How does a small protein hold on to a surface where greasy patches lie right beside charged side chains? That was the problem posed by this site on a methyltransferase domain-containing protein from Chloroflexota. A strand offered backbone hydrogen bonds, and isoleucines on that strand and a neighbouring helix offered nonpolar surface, with arginines and acidic residues all around.

The target's sequence was: MPEAFPSSRVIRIGEDDGRAVLLVDGVVQSISPEDGLAYGGYWAAMLPDEPPRQALILGLGGGTLARLLQARWGALRIVGVDDDDGLLEIARGAGWLPSLGLEVVVGDAFVYVESCRERFDYIAVDLFRGERMPGRVLGKPFLRRLRALVEPHGRVVINLFRDRRQVDRINRIAAFFDIRDQVLVGGNVIVHARRRG

The starting design, a minibinder of 81 residues, was: YNFEITIGPPGDESASREELVRVLLTFPPEDRRILVDFLQRMQNTRREPEQYTIRNEVTGESVPFVLPPQPGVDLFPDLNR

This is the structural model for those sequences.
């Protein structure tokens, strides 16, 4: 089994425009808890339009999306999956991961979805490796498992690269879900979809 | 916070425990706690040695070391708590 995280990486807590940021290989992976809802990054675009009861985050990172969910709707159950336990330990130590309501699962997201027996009414997919998105995010096996894990009429939100292959990517998602919105944020497109039944 | 952690495959450069402790003591207490807890977690959970370099971005000091797996061993008994 390949390693769940890169063979080498540089993790830094630094400052960008007056905010503490968590970087991996120079790429911002999370921002400090302060003013999370006011931050205009792609995480805000991933929020659902209704309070979830039970959320799954594939690609937890430094916890920004988890904090935004709880800042918006208070206590709710969140399962966050990430294979970078070093990054998670730094985020936890710095106080960036919610201490209540968040269950952290250290592991490969593609393995997790195969074994998970729970269902969620909101699933967020944020599986970038630096500036790369794994092709498996749009594979039929993964999308089929997402459909099985999401509640009937539940929400799936996927962070993708914004490029000329968007139509093909959207069509692959549309084979399994109803596409409800596509939010363009910088170099990303955030796809909001729902399970039909 | 002003630190940088480089993680990679094991190399042949490893400072003494004394030098690692000295560099950790250059950090403010909050940063030092994060770094000590991180290193303790890595030592407890890894199956193979890894190369680490910790750099204090304020002082410019850094310390490379190889951290072998030693689950349950308190890495910094007089420093950590």
């Amino acid at each position: 089994m390949p390693e769940a995280f890169p063979s080498s990486r540089v993790i830094r807590i630094g400052e960008d425009d007056g905010r503490a940021v968590l970087l991996v290989d120079g790429v911002v992976q999370s921002i400090s808890p302060e003013d999370g809802l006011a931050y205009g990054g792609y995480w805000a675009a991933m929020l659902p339009d209704e309070p979830p009861r039970q959320a799954l985050i594939l690609g937890l990172g430094g916890g920004t999306l988890a904090r935004l969910l709880q800042a918006r709707w208070g206590a709710l159950r969140i399962v966050g999956v990430d294979d970078d336990d070093g990054l998670l330990e730094i985020a936890r130590g710095a106080g960036w991961l919610p201490s209540l309501g968040l269950e952290v699962v250290v592991g490969d997201a593609f393995v997790y979805v195969e074994s998970c027996r729970e269902r969620f009414d909101y699933i967020a997919v944020d599986l970038f490796r630096g500036e790369r998105m794994p092709g498996r995010v749009l594979g039929k096996p993964f999308l089929r498992r997402l459909r099985a894990l999401v509640e009937p009429h539940g929400r799936v939100v996927i962070n993708l690269f914004r490029d000329r292959r968007q139509v093909d990517r959207i069509n692959r998602i549309a084979a399994f879900f109803d596409i409800r919105d596509q939010v363009l944020v910088g170099g990303n497109v955030i796809v909001h979809a729902r399970r039909r039944g | 916070y002003n630190f940088e952690i480089t993680i990679g495959p094991p190399g042949d450069e490893s400072a003494s425990r004394e030098e690692l402790v000295r560099v950790l003591l250059t950090f403010p207490p909050e940063d030092r706690r994060i770094l000590v807890d991180f290193l303790q977690r890595m030592q407890n959970t890894r199956r193979e040695p890894e190369q680490y370099t910790i750099r204090n971005e304020v002082t410019g000091e850094s310390v490379p070391f190889v951290l072998p797996p030693q689950p349950g061993v308190d890495l910094f008994p007089d420093l950590n708590r």

Every structure and outcome here came from a model's predictions, and none was tested by experiment.

At the start, the binder's first strand paired with the target's strand, making backbone hydrogen bonds from binder I5 to target I11 and from binder I7 to target R9. The binder's second helix lay along the target helix around I90, G93 and A94. A script chose the substitutions, always applying them to the running best.

The first variant combined Y1→I, E4→W and R46→I. Binder Y1 had rested against target I13 and A94, and binder E4 against target V10, while binder R46 formed a salt bridge with target D85 close to the like charge of target R9. The variant scored far below the starting design. It could not be placed reliably on the target, and no single substitution could be blamed.

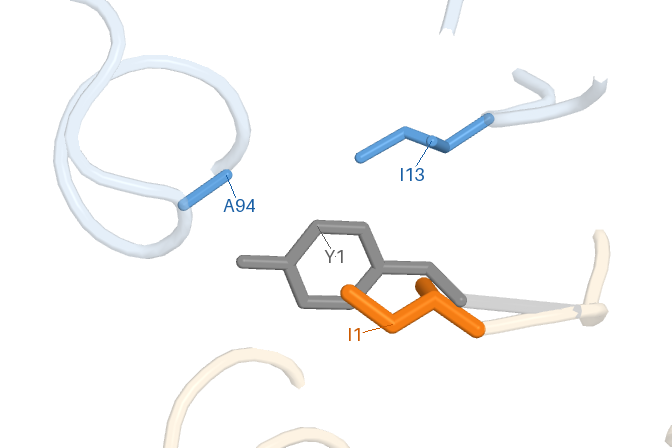
Y1→I, with the variant laid onto the earlier pose, shows the old side chain in gray, the new one in orange and target I13 and A94 in blue. Here and below, any dashes link polar atoms that lie close in one sampled model; the text follows the consensus of the predictions, so the two can differ.

Next came R46→G alone, removing that loop arginine from between target D85 and R9. This was predicted to improve binding, and it became the running best. The glycine made no lasting contact with the target. Relief from repulsion by target R9, or a more flexible loop, may have outweighed the lost salt bridge.

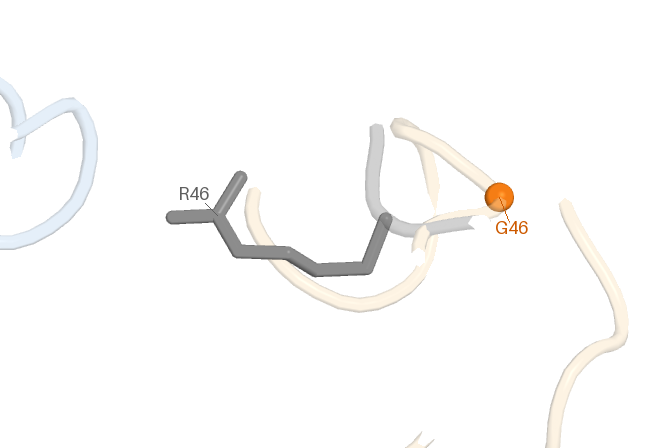
R46→G is shown with the old binder laid onto the new pose and no target residue close enough to draw.

G8→A added a methyl group in the binder's first strand, where the glycine had only grazed target S7 and S8. Predicted binding was essentially unchanged, so the glycine stayed. The alanine did settle against target S8, but that small contact apparently added little.

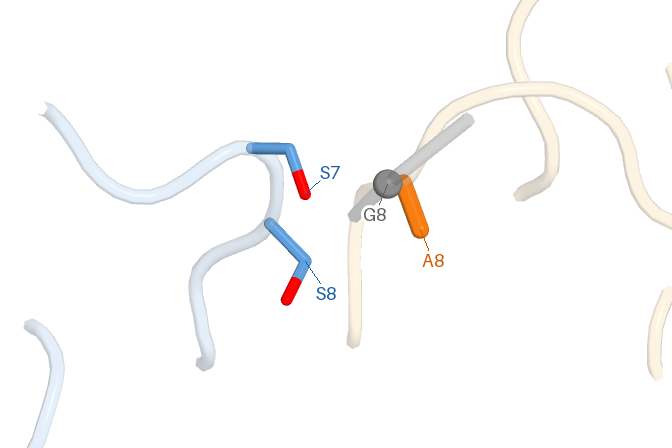
G8→A is shown beside target S7 and S8.

In the binder's second helix, M42→R replaced a methionine that lay against target D85 and G86. The substitution was predicted to diminish binding and was dropped. The arginine formed a salt bridge with target D85 but also came close to target R9. As at position 46, reaching the acid meant approaching another positive charge, which plausibly cancelled the benefit.

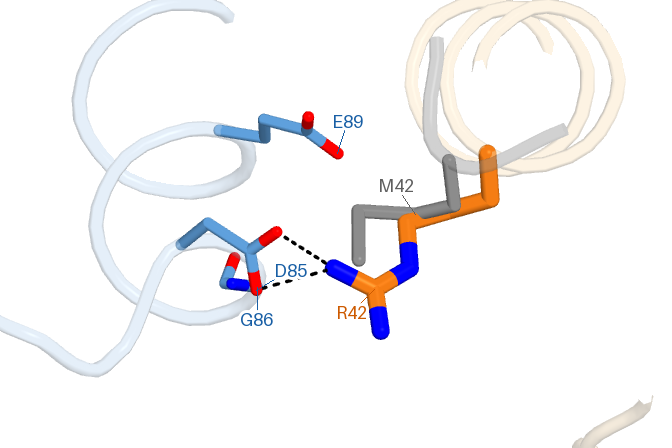
M42→R is shown with target D85, G86 and E89.

I5→L altered a strand residue that hydrogen-bonded through its backbone to target I11 and leaned on target I90. This variant scored above the running best and took its place. Leucine kept the same interactions, so the contacts did not explain the gain. Moving the branch point away from the backbone may simply have given a better fit.

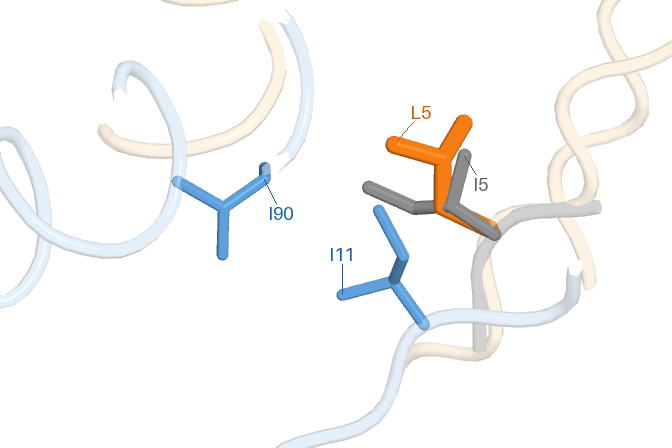
I5→L is shown with target I11 and I90.

Next door, E4→F put an aromatic ring where the binder's glutamate had lain across target V10 and R12. The model predicted that this would severely impair binding, and E4 was kept. No dependable complex emerged, just as with the earlier variant carrying tryptophan here. An acid beside target R12 probably suited this position better than a bulky, uncharged ring.

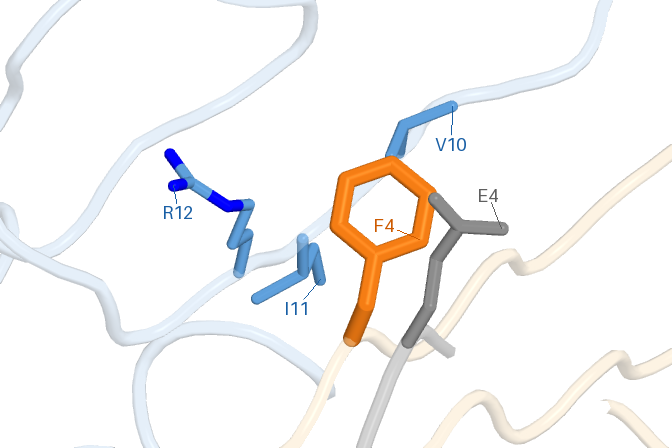
E4→F is shown with target V10, I11 and R12.

E50→L took a charge off the binder's second strand, where the glutamate had only brushed target R9. It scored far below the running best and was set aside. Again the model found no convincing placement, a larger effect than so faint a contact could explain.

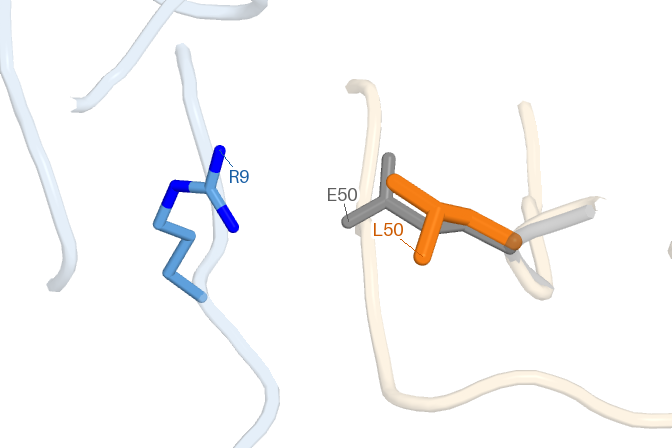
E50→L is shown near target R9, with the variant laid onto the earlier pose.

The next variant combined E50→L with I7→V and Q43→L. Besides its backbone hydrogen bond, binder I7 had nestled against target R9, I11 and G86, whereas binder Q43 had no regular partner on the target. Together, the substitutions were predicted to diminish binding sharply, and they were discarded. The binder shifted, bringing its V7 against target F5, I11 and I90, while its L50 skimmed target E89 and its L43 stayed clear. Binder L5 lost target I90, and binder R33 lost a hydrogen bond to the backbone of target G93, so the new arrangement seemed to cost more than it gained.

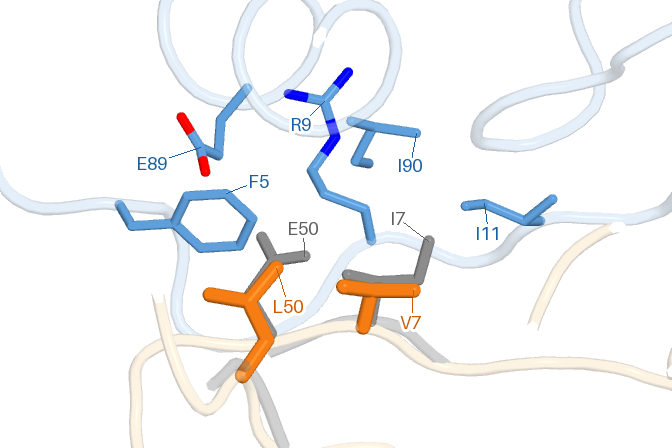
I7→V and E50→L are shown with target F5, R9, I11, E89 and I90, the old binder laid onto the new pose.

I7→V and Q43→L were then tried with E50 left in place, again changing one residue within the interface and one outside it. The pair scored below the running best, though less drastically, and was not kept. Binder V7 retained its hydrogen bond and side-chain contact with target R9 but no longer reached target I11 or G86. Binder L43 still found no partner.

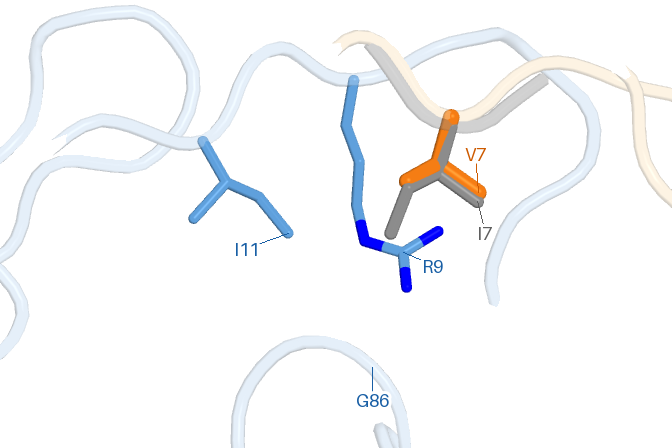
I7→V, from the variant that also carried Q43→L, is shown with target R9, I11 and G86.

Then I7→V was made alone, trimming one carbon from the side chain that had touched target R9, I11 and G86. It was predicted to impair binding, so isoleucine remained. The same contacts with target I11 and G86 disappeared. Valine was apparently too short in this setting, which could account for the previous result without invoking Q43→L.

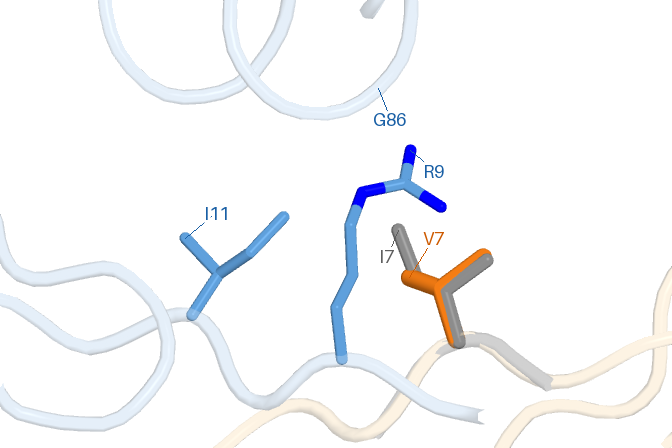
I7→V alone is shown with target R9, I11 and G86.

Another variant paired I34→F with E50→L. In the running best, binder I34 touched target A94 from the second helix, and binder E50 still lay at the fringe of target R9. This combination was predicted to boost binding, and both substitutions were carried forward. Binder F34 spanned target I13 and A94, linking the target's strand and helix. Binder L50 and I7 both met target F5, and binder L5 traded target I90 for I11. Since E50→L had fared so badly alone, the ring may have favored an arrangement in which that leucine became useful, although I34→F was never tested separately.

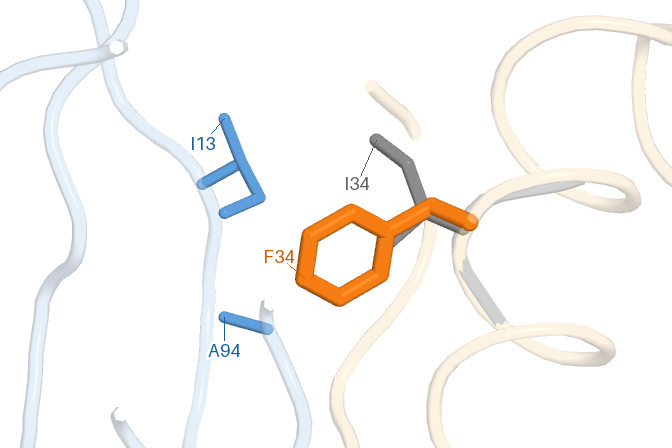
I34→F is shown with target I13 and A94, the old binder laid onto the new pose.

One helical turn along, F38→L replaced a binder ring that covered target I90, G93 and A94. The variant fell far below the running best in score and was rejected. Leucine kept target G93 and A94 but lost I90. Binder I7 and M42 picked up contacts with target I90, yet binder L5 lost target I11 and binder I7 lost target F5. The broad ring seemed to support the packing around it.

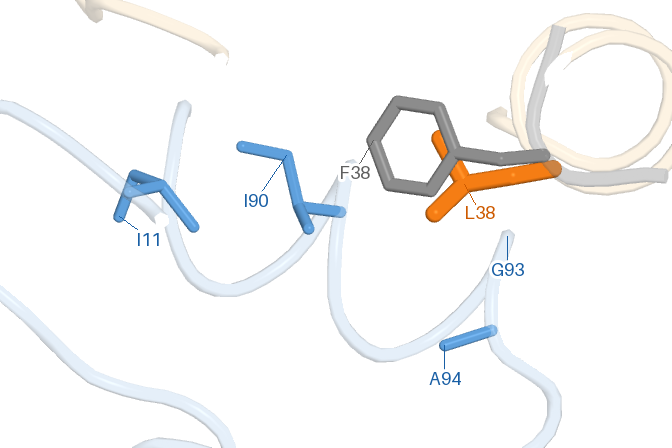
F38→L is shown with target I11, I90, G93 and A94.

F38→E put an acid in place of the same ring over target I90, G93 and A94. This was predicted to diminish binding greatly, and F38 stayed. The complex could no longer be modelled with confidence. Glutamate presumably gave up the ring's coverage, as leucine had, while also asking a nonpolar patch to bury a charge.

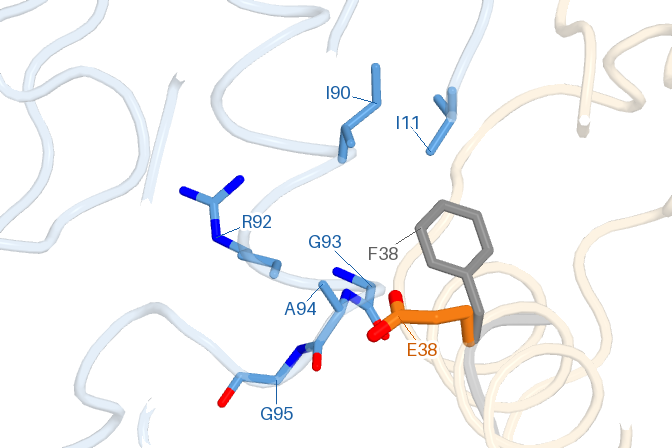
F38→E is shown near target I11, I90, G93 and A94, with the variant laid onto the earlier pose.

I7→V returned alongside E48→Q and S62→V. By now binder I7 sat against target F5 and I11, while binder E48, in a loop, and S62, in the third strand, had no consistent target contact. The trio scored above the running best, and all three were adopted. Binder V7 kept its backbone hydrogen bond and now touched target F5 and I90, while binder F38 gained target I11. Binder Q48 just grazed target E3, binder V62 stayed clear, and binder R47 lost a salt bridge with target D85. Valine may have suited the rearranged interface better than the earlier one, but the credit could not be divided among the three.

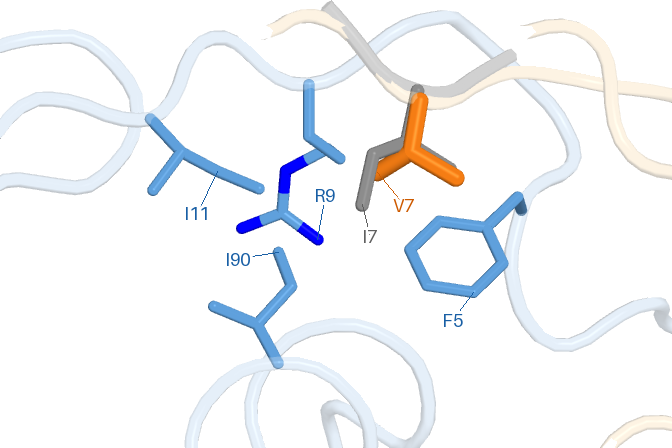
I7→V, from the variant that also carried E48→Q and S62→V, is shown with target F5, R9, I11 and I90.

E57→K reversed the charge of a binder loop residue that formed a salt bridge with target R12. The model expected this to impair binding, and the glutamate was retained. Lysine hardly met target R12, and binder E4 also lost its salt bridge to that arginine. Binder R47 regained its bridge to target D85, apparently without compensating. Target R12 seemed to prefer acidic neighbours.

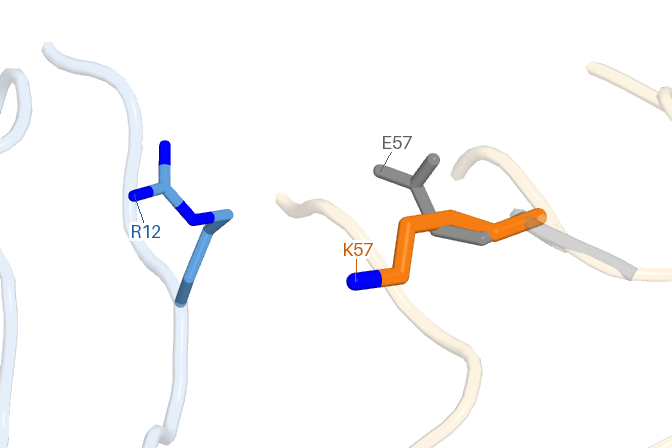
E57→K is shown with target R12.

P9→M, R41→W and Q48→Y then arrived together. Binder P9 had rested on target P6 and S7, and binder Q48 had skimmed target E3. Binder R41 had lain over target G93 and G95, hydrogen-bonding to the backbone of the former. The variant scored far below the running best and was abandoned. The binder moved, with its M9 meeting target E89, its W41 reaching target I31, L37 and W96, and its Y48 hydrogen-bonding to target E89 and G93. Meanwhile binder V7, F34 and F38 lost target F5, A94 and I90, respectively. The new contacts probably could not replace that nonpolar core, though no substitution was isolated as the cause.

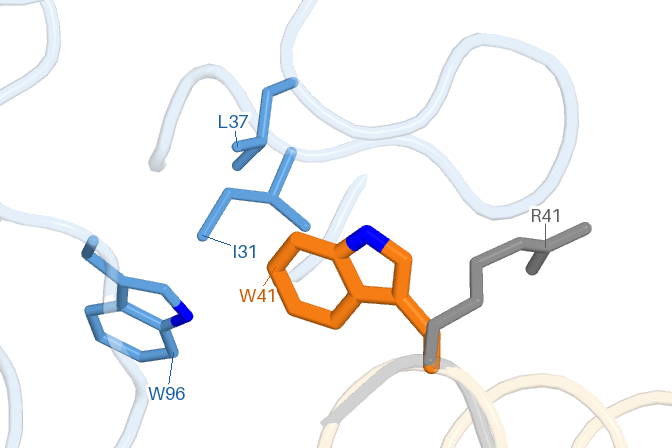
R41→W is shown with target I31, L37 and W96, the old binder laid onto the new pose.

P9→V changed only the binder proline lying against target P6 and S7. It was predicted to diminish binding, so proline was kept. Valine held on to target P6 but lost S7, and binder T6 lost target V10. Proline's rigid ring may have helped hold this end of the strand in position.

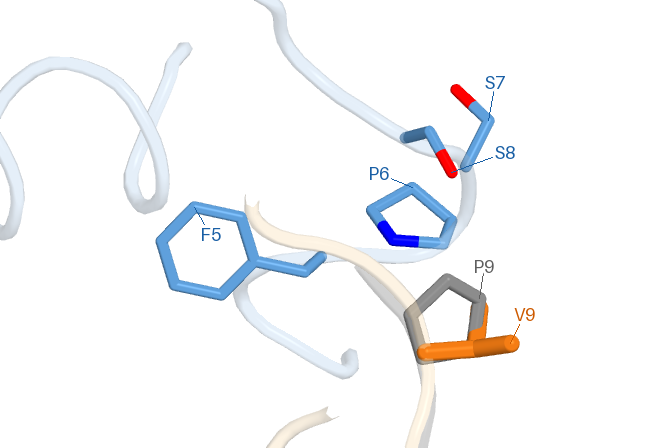
P9→V is shown with target F5, P6, S7 and S8.

The best design overall therefore carried I5→L, I7→V, I34→F, R46→G, E48→Q, E50→L and S62→V. It scored far above the starting design, and its interface was predicted with confidence.

Its sequence was: YNFELTVGPPGDESASREELVRVLLTFPPEDRRFLVDFLQRMQNTGRQPLQYTIRNEVTGEVVPFVLPPQPGVDLFPDLNR

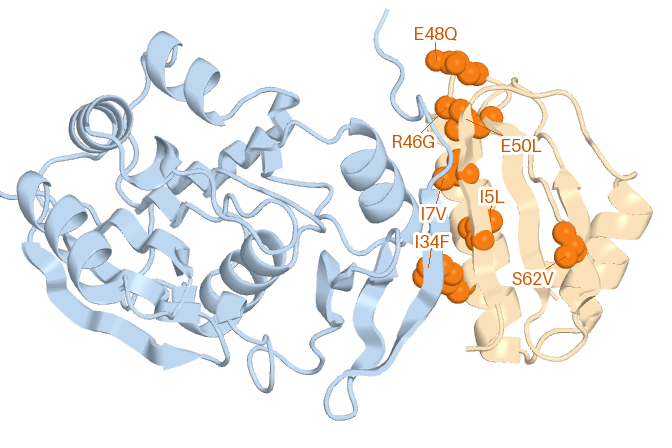
The final complex shows the target in pale blue, the binder in pale orange and the side chains that differ from the start as orange spheres.

So what did this target want? The predictions favored a binder strand paired with target R9 and I11, with aliphatic side chains at binder positions 5 and 7 and proline at 9. Beside it they favored aromatic rings on the binder's helix, F38 above all and probably F34, covering target I11, I13, I90, G93 and A94. Binder M42 and L50 extended that nonpolar surface to target F5, and binder R41 hydrogen-bonded to the backbone of target G93. At the edge, they favored acids at binder positions 4 and 57, facing target R12.

They disfavored arginines reaching for target D85 next to R9, a ring at binder position 4, lysine at 57, and a smaller or charged residue at 38. Binder V7 and L50 called for caution, since each lowered predicted binding alone and was favored only with other changes around it.